The target is a BACON domain-containing protein from Gordonia malaquae.

Target sequence: MQAPHATDLEDLGLQVSHDVESPWVTTVTATNYVDESITVTWSTQEDFAWIQFSISETPRVEIYRDQVESLQFSRDPNGSLQIHISTRWPDTSGSTRITLDNRVIIRDSVTQSN

Starting minibinder sequence: MEENIIEFSYKKKKGSNALPFKFVQEAPDYYVLYVYYDGKIIQAIKIYVGINVKIKIEEIDDD

Structure prediction before any mutation:
Amino acid sequence: MQAPHATDLEDLGLQVSHDVESPWVTTVTATNYVDESITVTWSTQEDFAWIQFSISETPRVEIYRDQVESLQFSRDPNGSLQIHISTRWPDTSGSTRITLDNRVIIRDSVTQSN
Amino acid sequence: MEENIIEFSYKKKKGSNALPFKFVQEAPDYYVLYVYYDGKIIQAIKIYVGINVKIKIEEIDDD
Repeated sequence: MQAPHATDLEDLGLQVSHDVESPWVTTVTATNYVDESITVTWSTQEDFAWIQFSISETPRVEIYRDQVESLQFSRDPNGSLQIHISTRWPDTSGSTRITLDNRVIIRDSVTQSN
Repeated sequence: MEENIIEFSYKKKKGSNALPFKFVQEAPDYYVLYVYYDGKIIQAIKIYVGINVKIKIEEIDDD
């Protein structure tokens, strides 16, 4: 999968950790000022991503995505964090987009074509 | 107060009756949305029941 480097994540102000035994496994955590948090864990060897959305440390949504093609983090001009995870198959594509600012919004899609 | 939103959008093959997903209540306190490719689960979205989170499932109607 294509994934960001640790320095790019730190430049975005994100907390980054790596598993000691499996350095290809990375975890990023971001929290807004109302205690809503997104945790993203991914493996560049196994090409999976796991996302957890929590409110006040209580899990509300968990997303597992297999065969991730790319994972990207960015901030828009107003400082909102954007997370984009994508998968592509010959006739199917999938996307997870997460916005974290004053609230968490998760938009997920799957598109079949012919 | 603004709500937290999870939206799931899908586009199925033209002329197909098969959905690329199933949405199932697996326990009293959560649902799972399973996305399929070639008969295999490629994604799972687990959603706990509760306040503050709204789920919307919508078909994309493109030609």

All structures and mutation effects described here come from computation, not from experiment.

## Trial 1: F8S

F8S replaces Phe8, on the binder's first strand, where the ring lies against target Asp108 and Val110. Predicted affinity is about the same, and the starting design remains the current lead. Ser8 gives up that packing but hydrogen bonds to Asp108, while binder Ile5 and Ile6 gain contact with target Ile105 and Phe53, respectively. These gains may offset the thinner packing around Val110.

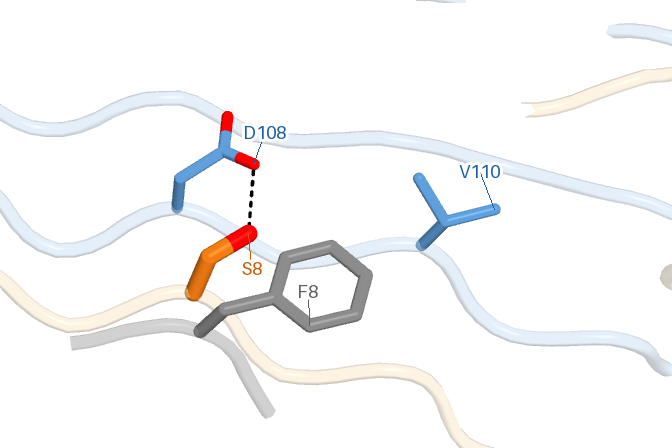
F8S beside target Asp108 and Val110, with the old side chain in gray, the new one in orange and target residues in blue. Only one of the repeated predictions is pictured each time, with dashes for its possible hydrogen bonds; the text counts only contacts that most of the models share.

## Trial 2: I45Y

Binder Ile45, on the fourth strand, rests against target Ile63 and Asp108, and I45Y puts an aromatic ring in its place. Computed binding goes down sharply, so the mutation is dropped. Tyr45 touches the same residues and hydrogen bonds to Asp108, but binder Gln43 loses its own hydrogen bond to that aspartate. The ring is probably too bulky for this site, and its hydroxyl may compete with Gln43.

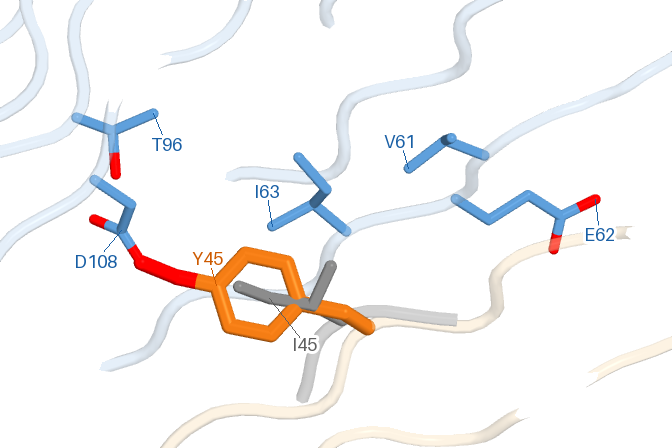
I45Y among target Val61, Glu62, Ile63, Thr96 and Asp108.

## Trial 3: I47L

Further along the binder's fourth strand, I47L changes an isoleucine that only grazes target Arg60 and Val61. Predicted affinity holds steady, and Ile47 stays. Leu47 settles more fully against Val61, but the two side chains match in size and are both hydrophobic, so moving the branch point probably buries little extra surface.

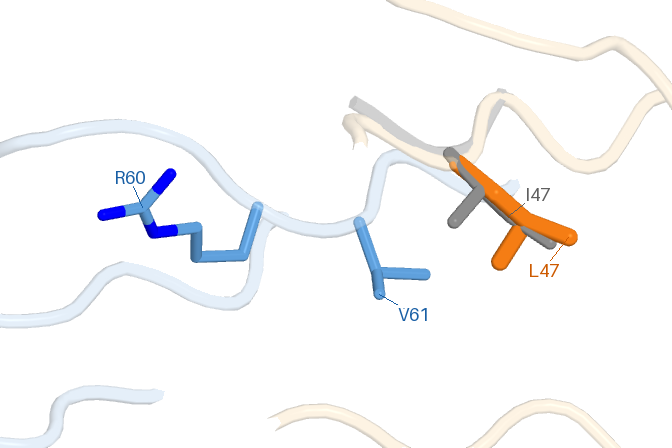
I47L next to target Arg60 and Val61.

## Trial 4: Y48W

Y48W enlarges the ring of binder Tyr48, a fourth-strand residue that leans on target Pro59 and Arg60 and pairs its backbone with that of Arg60. Computed binding is essentially unchanged, and the mutation is not kept. Trp48 preserves these interactions and also reaches target Val61 and Glu62. The wider contact brings no evident benefit, which suggests that ring area is not limiting here.

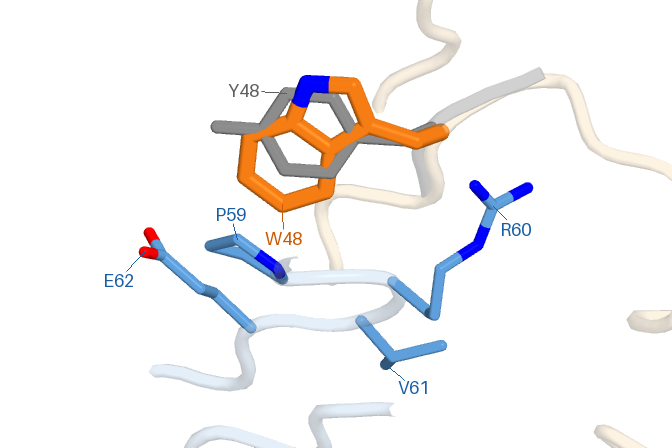
Y48W alongside target Pro59, Arg60, Val61 and Glu62.

## Trial 5: V49E

Binder Val49 sits in the loop after the fourth strand, in marginal contact with target Arg60, and V49E makes it acidic. The mutation is computed to be favorable, and this design becomes the current lead.

Glu49 hydrogen bonds to Arg60 through its own backbone. Elsewhere, binder Asn4 gains a hydrogen bond to target Arg103, and binder Ile5 and Ile6 meet target Ile105 and Phe53, although some packing on target Arg107 and Val110 is lost. A negative charge near an arginine is chemically reasonable, but no salt bridge appears. The benefit may instead come from the backbone bond and a small adjustment in how the binder sits.

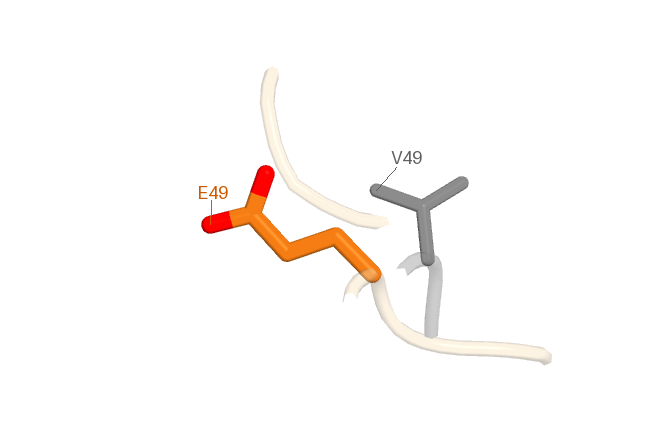
V49E on the binder, with no target residue close enough to be drawn.

## Trial 6: E7K

E7K reverses the charge of binder Glu7. This first-strand residue forms a salt bridge with target Arg107, while its backbone pairs with target Ile106 and Asp108. Predicted affinity falls relative to the current lead, so Glu7 is retained. Lys7 keeps the backbone pairing but places a positive charge close to Arg107. Exchanging attraction for repulsion is the likely cost, and the neighboring binder Ile5 and Ile6 also lose their contacts with target Ile105 and Phe53.

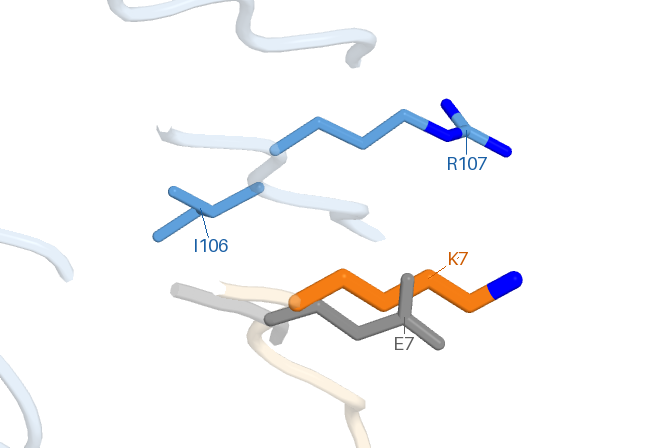
E7K with target Ile106 and Arg107.

## Trial 7: E7L

E7L puts an uncharged, hydrophobic side chain in place of the same binder glutamate, the partner of target Arg107. Predicted affinity is lower here too, and the mutation is discarded. Leu7 maintains the backbone bonds to target Ile106 and Asp108, and the surrounding contacts shift just as they do with lysine. Because leucine brings no charge repulsion, the two trials together point to the missing salt bridge as the shared cause.

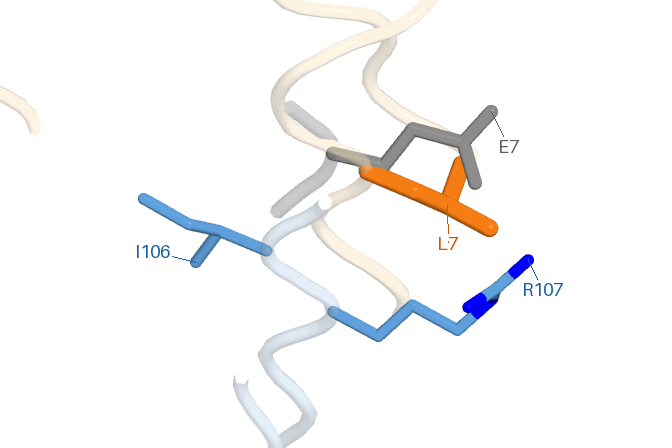
E7L beside target Ile106 and Arg107.

## Trial 8: I45V

I45V shortens binder Ile45 by one carbon. In the current lead, this fourth-strand residue makes only glancing contact with target Val61 and Glu62. Predicted affinity rises, making V49E + I45V the current lead.

Val45 nestles against target Ile63, and in a separate binder loop the backbones of Asn17 and Leu19 gain hydrogen bonds to target Gln112. Valine keeps the branched shape that suits a strand, and its smaller size may let the binder seat more closely. That reading also fits the large penalty for tyrosine at this position.

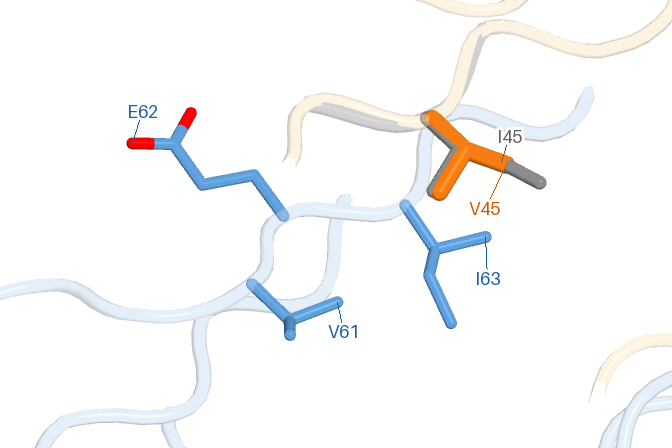
I45V near target Val61, Glu62 and Ile63.

## Trial 9: Y10R

On the binder's first strand, Tyr10 lies against target Val110, and Y10R swaps its ring for a long, positively charged side chain. The change is computed to be unfavorable and is not carried forward. Arg10 still touches Val110 and adds a salt bridge to target Asp108. However, binder Lys13 loses its hydrogen bond to the backbone of target Ser113, and binder Asn17 and Leu19 lose theirs to target Gln112. The new charge pair seems too little to make up for a loosened loop.

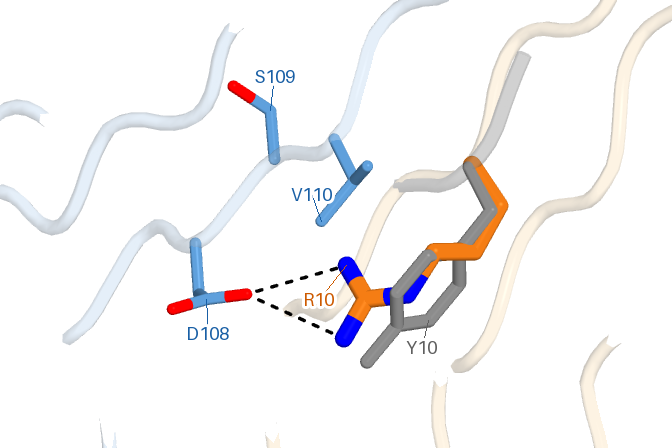
Y10R with target Asp108, Ser109 and Val110.

## Trial 10: D62N

D62N removes the charge from Asp62, in the binder's C-terminal tail, which just brushes target Asn114. Computed binding stays level, leaving the current lead as it is. Asn62 has no lasting contact with the target, so this part of the tail probably contributes little to the interface.

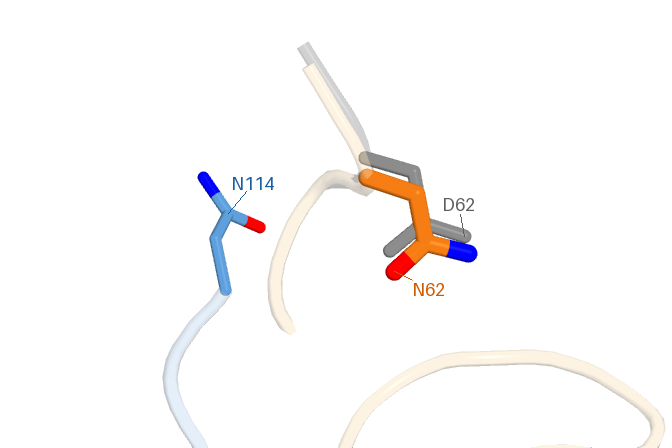
D62N near target Asn114.

## Trial 11: Y48N

In the current lead, binder Tyr48 covers target Pro59, Arg60 and Glu62 and hydrogen bonds to Glu62. Y48N replaces its ring with a small amide. There is no appreciable change in predicted affinity, and the tyrosine stays. Asn48 keeps the backbone pairing and contact with Arg60 and hydrogen bonds to the backbone of Pro59, while binder Lys46 gains a salt bridge to Glu62. With both tryptophan and asparagine tolerated, the backbone pairing may matter more here than the side chain.

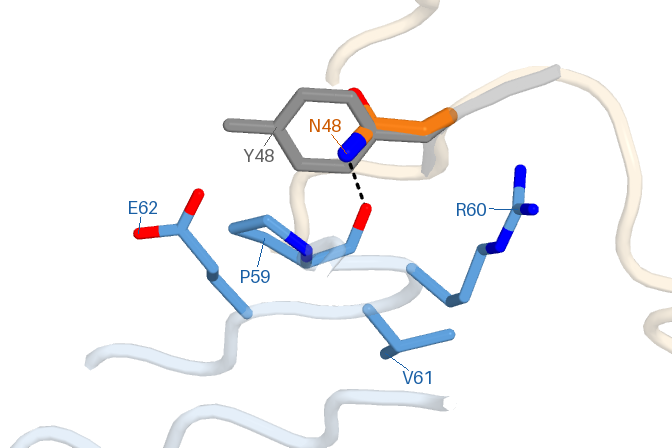
Y48N alongside target Pro59, Arg60, Val61 and Glu62.

## Trial 12: A18T

A18T adds a hydroxyl and some bulk to Ala18, a binder loop residue at the edge of contact with target Gln112. Predicted affinity remains about where it was, and the mutation is set aside. Thr18 and nearby binder Ser16 now hydrogen bond to Gln112, while the backbone bonds from binder Asn17 and Leu19 disappear. The loop appears to trade one way of holding the glutamine for another of similar value.

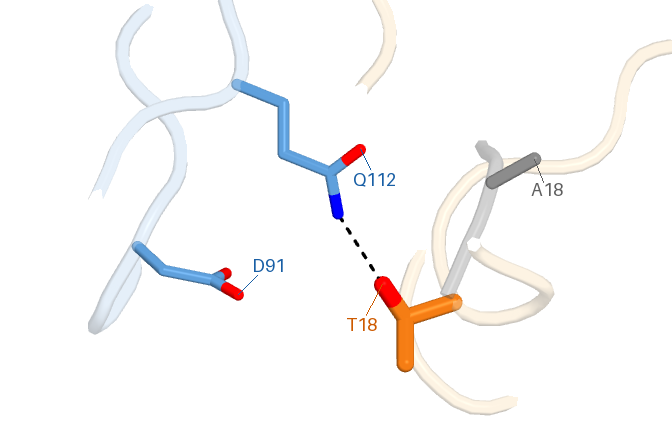
A18T near target Asp91 and Gln112, with the old binder superimposed on the new pose.

## Trial 13: Q43S

Binder Gln43, on the fourth strand, lies along target Arg65 and hydrogen bonds to target Asp108. Q43S shortens it while keeping it polar. Predicted affinity decreases, and the glutamine is kept.

Ser43 hydrogen bonds to Arg65 and the backbone of target Tyr64, but no longer to Asp108. Binder Lys13, Asn17 and Leu19 also lose hydrogen bonds to target Ser113 or Gln112, though binder Ser16 gains one to Gln112. Serine is probably too short to bridge Arg65 and Asp108, and the disturbed loop may add to the cost.

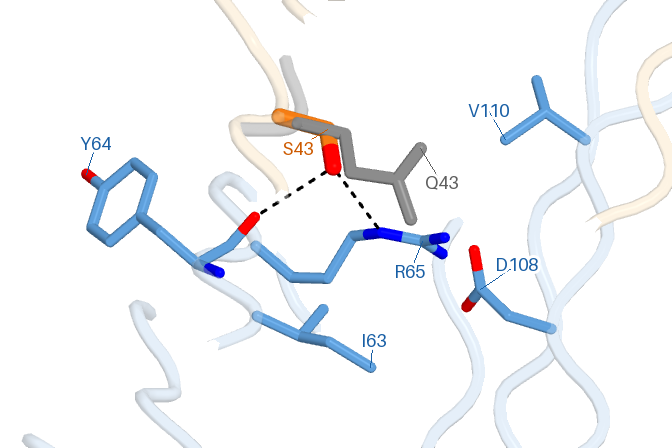
Q43S among target Ile63, Tyr64, Arg65, Asp108 and Val110.

## Trial 14: E3W

Near the binder's N-terminus, E3W installs a large aromatic residue in place of Glu3, which only skims target Arg103. Computed binding is much the same, and the current lead stands. Trp3 makes equally slight contact with the arginine. Tryptophan can stack against such a side chain, but this loop position apparently does not place it to do so.

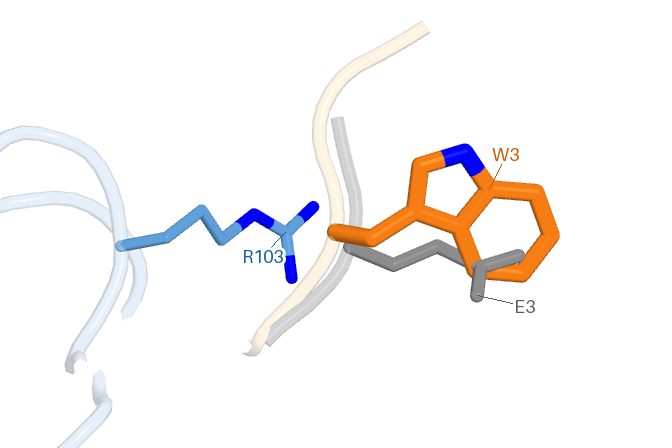
E3W next to target Arg103.

## Trial 15: E2R

E2R reverses the charge of the adjacent binder Glu2, whose backbone hydrogen bonds to target Arg103. The mutation is computed to be neutral and is not adopted. Arg2 retains the bond and also rests against Arg103. Unlike Glu7, the original residue has no salt bridge to lose, and a flexible terminus may let the like charges avoid each other.

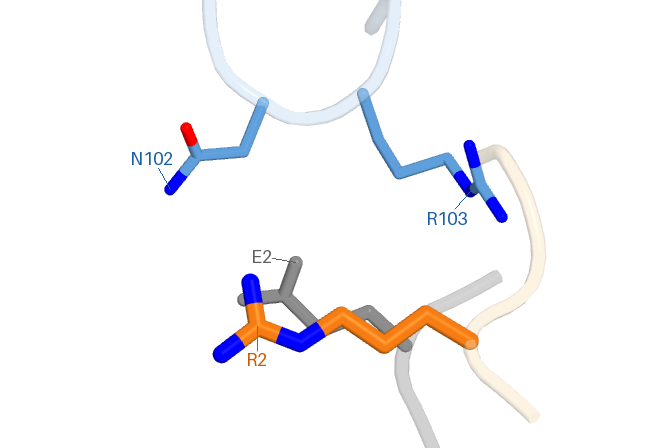
E2R with target Asn102 and Arg103.

## Trial 16: K46S

K46S trims binder Lys46, a fourth-strand residue that pairs its backbone with target Glu62 and also lies against that residue. Predicted affinity shows no real shift, so the lysine remains. Ser46 loses the packing but keeps the backbone hydrogen bond, which is probably this position's main contribution.

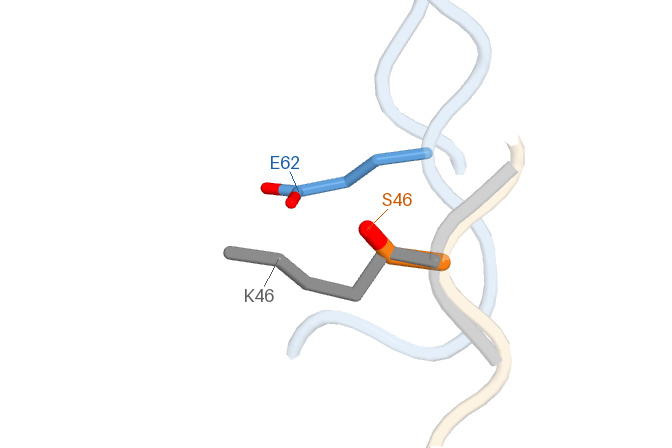
K46S beside target Glu62.

## Trial 17: K56T

K56T changes Lys56, on the binder's fifth strand, which makes no persistent contact with the target. Computed binding is effectively unaltered, and the mutation is left out. Thr56 does not engage the target either, as expected for a position away from the interface.

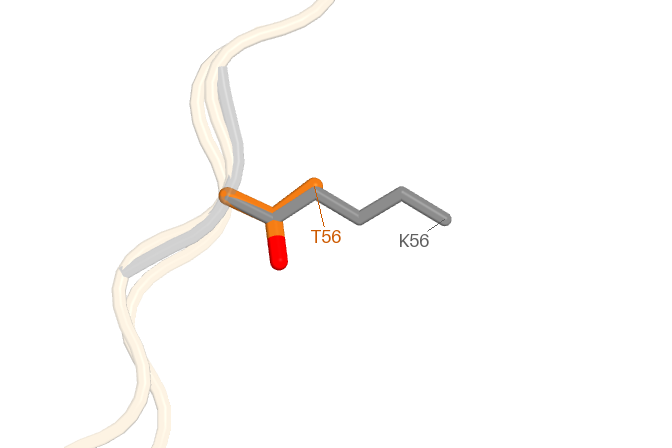
K56T on the binder, with no target residue near enough to appear.

## The resulting design

The best design carries V49E + I45V, and its predicted affinity is far higher than that of the starting minibinder. Its interface is modelled with confidence.

Final sequence: MEENIIEFSYKKKKGSNALPFKFVQEAPDYYVLYVYYDGKIIQAVKIYEGINVKIKIEEIDDD

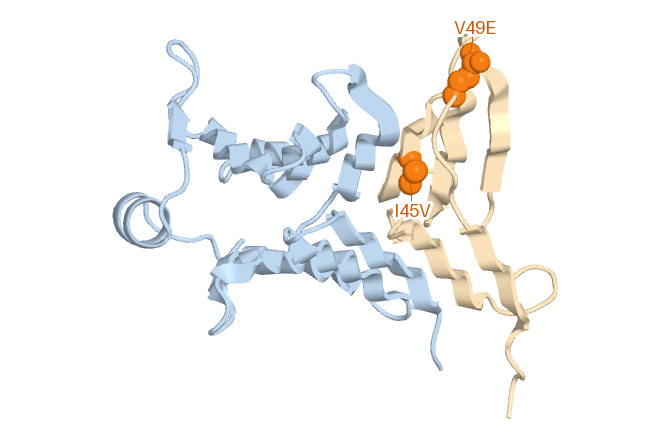
The whole final complex, with the target in pale blue, the binder in pale orange and the side chains changed by V49E + I45V as orange spheres.

## What this target wants from a binder

The predictions favor a binder that pairs backbone to backbone with two target strands. Binder residues 5 to 11 run along target Ile106 to Gln112, and binder residues 42 to 48 run along target Asp66 to Arg60. Hydrophobic side chains accompany this pairing: binder Ile6 meets target Phe53, Val61 and Ile106, and binder Tyr37 and Ile42 meet target Trp89. These binder residues are not varied, so their importance is inferred from the structure alone.

Among the tested positions, the predictions favor an acidic residue at 7, facing target Arg107, and a polar side chain at 43 long enough to reach target Asp108. They also favor a small, branched hydrophobic residue at 45, against target Ile63, and glutamate over valine at 49, near target Arg60. Hydrogen bonds from the binder loop spanning Lys13 to Leu19 to target Gln112 and Ser113 appear worth preserving, although no mutation isolates their contribution. Binder positions 2, 3, 8, 18, 46, 47, 48, 56 and 62 tolerate the substitutions tried, without predicted gain.

The changes to avoid are a bulky ring at 45, loss of the acid at 7, serine at 43 and arginine in place of Tyr10. Several of these add a hydrogen bond or salt bridge locally and still lower predicted affinity, so a new contact should be weighed against whatever it displaces across the interface.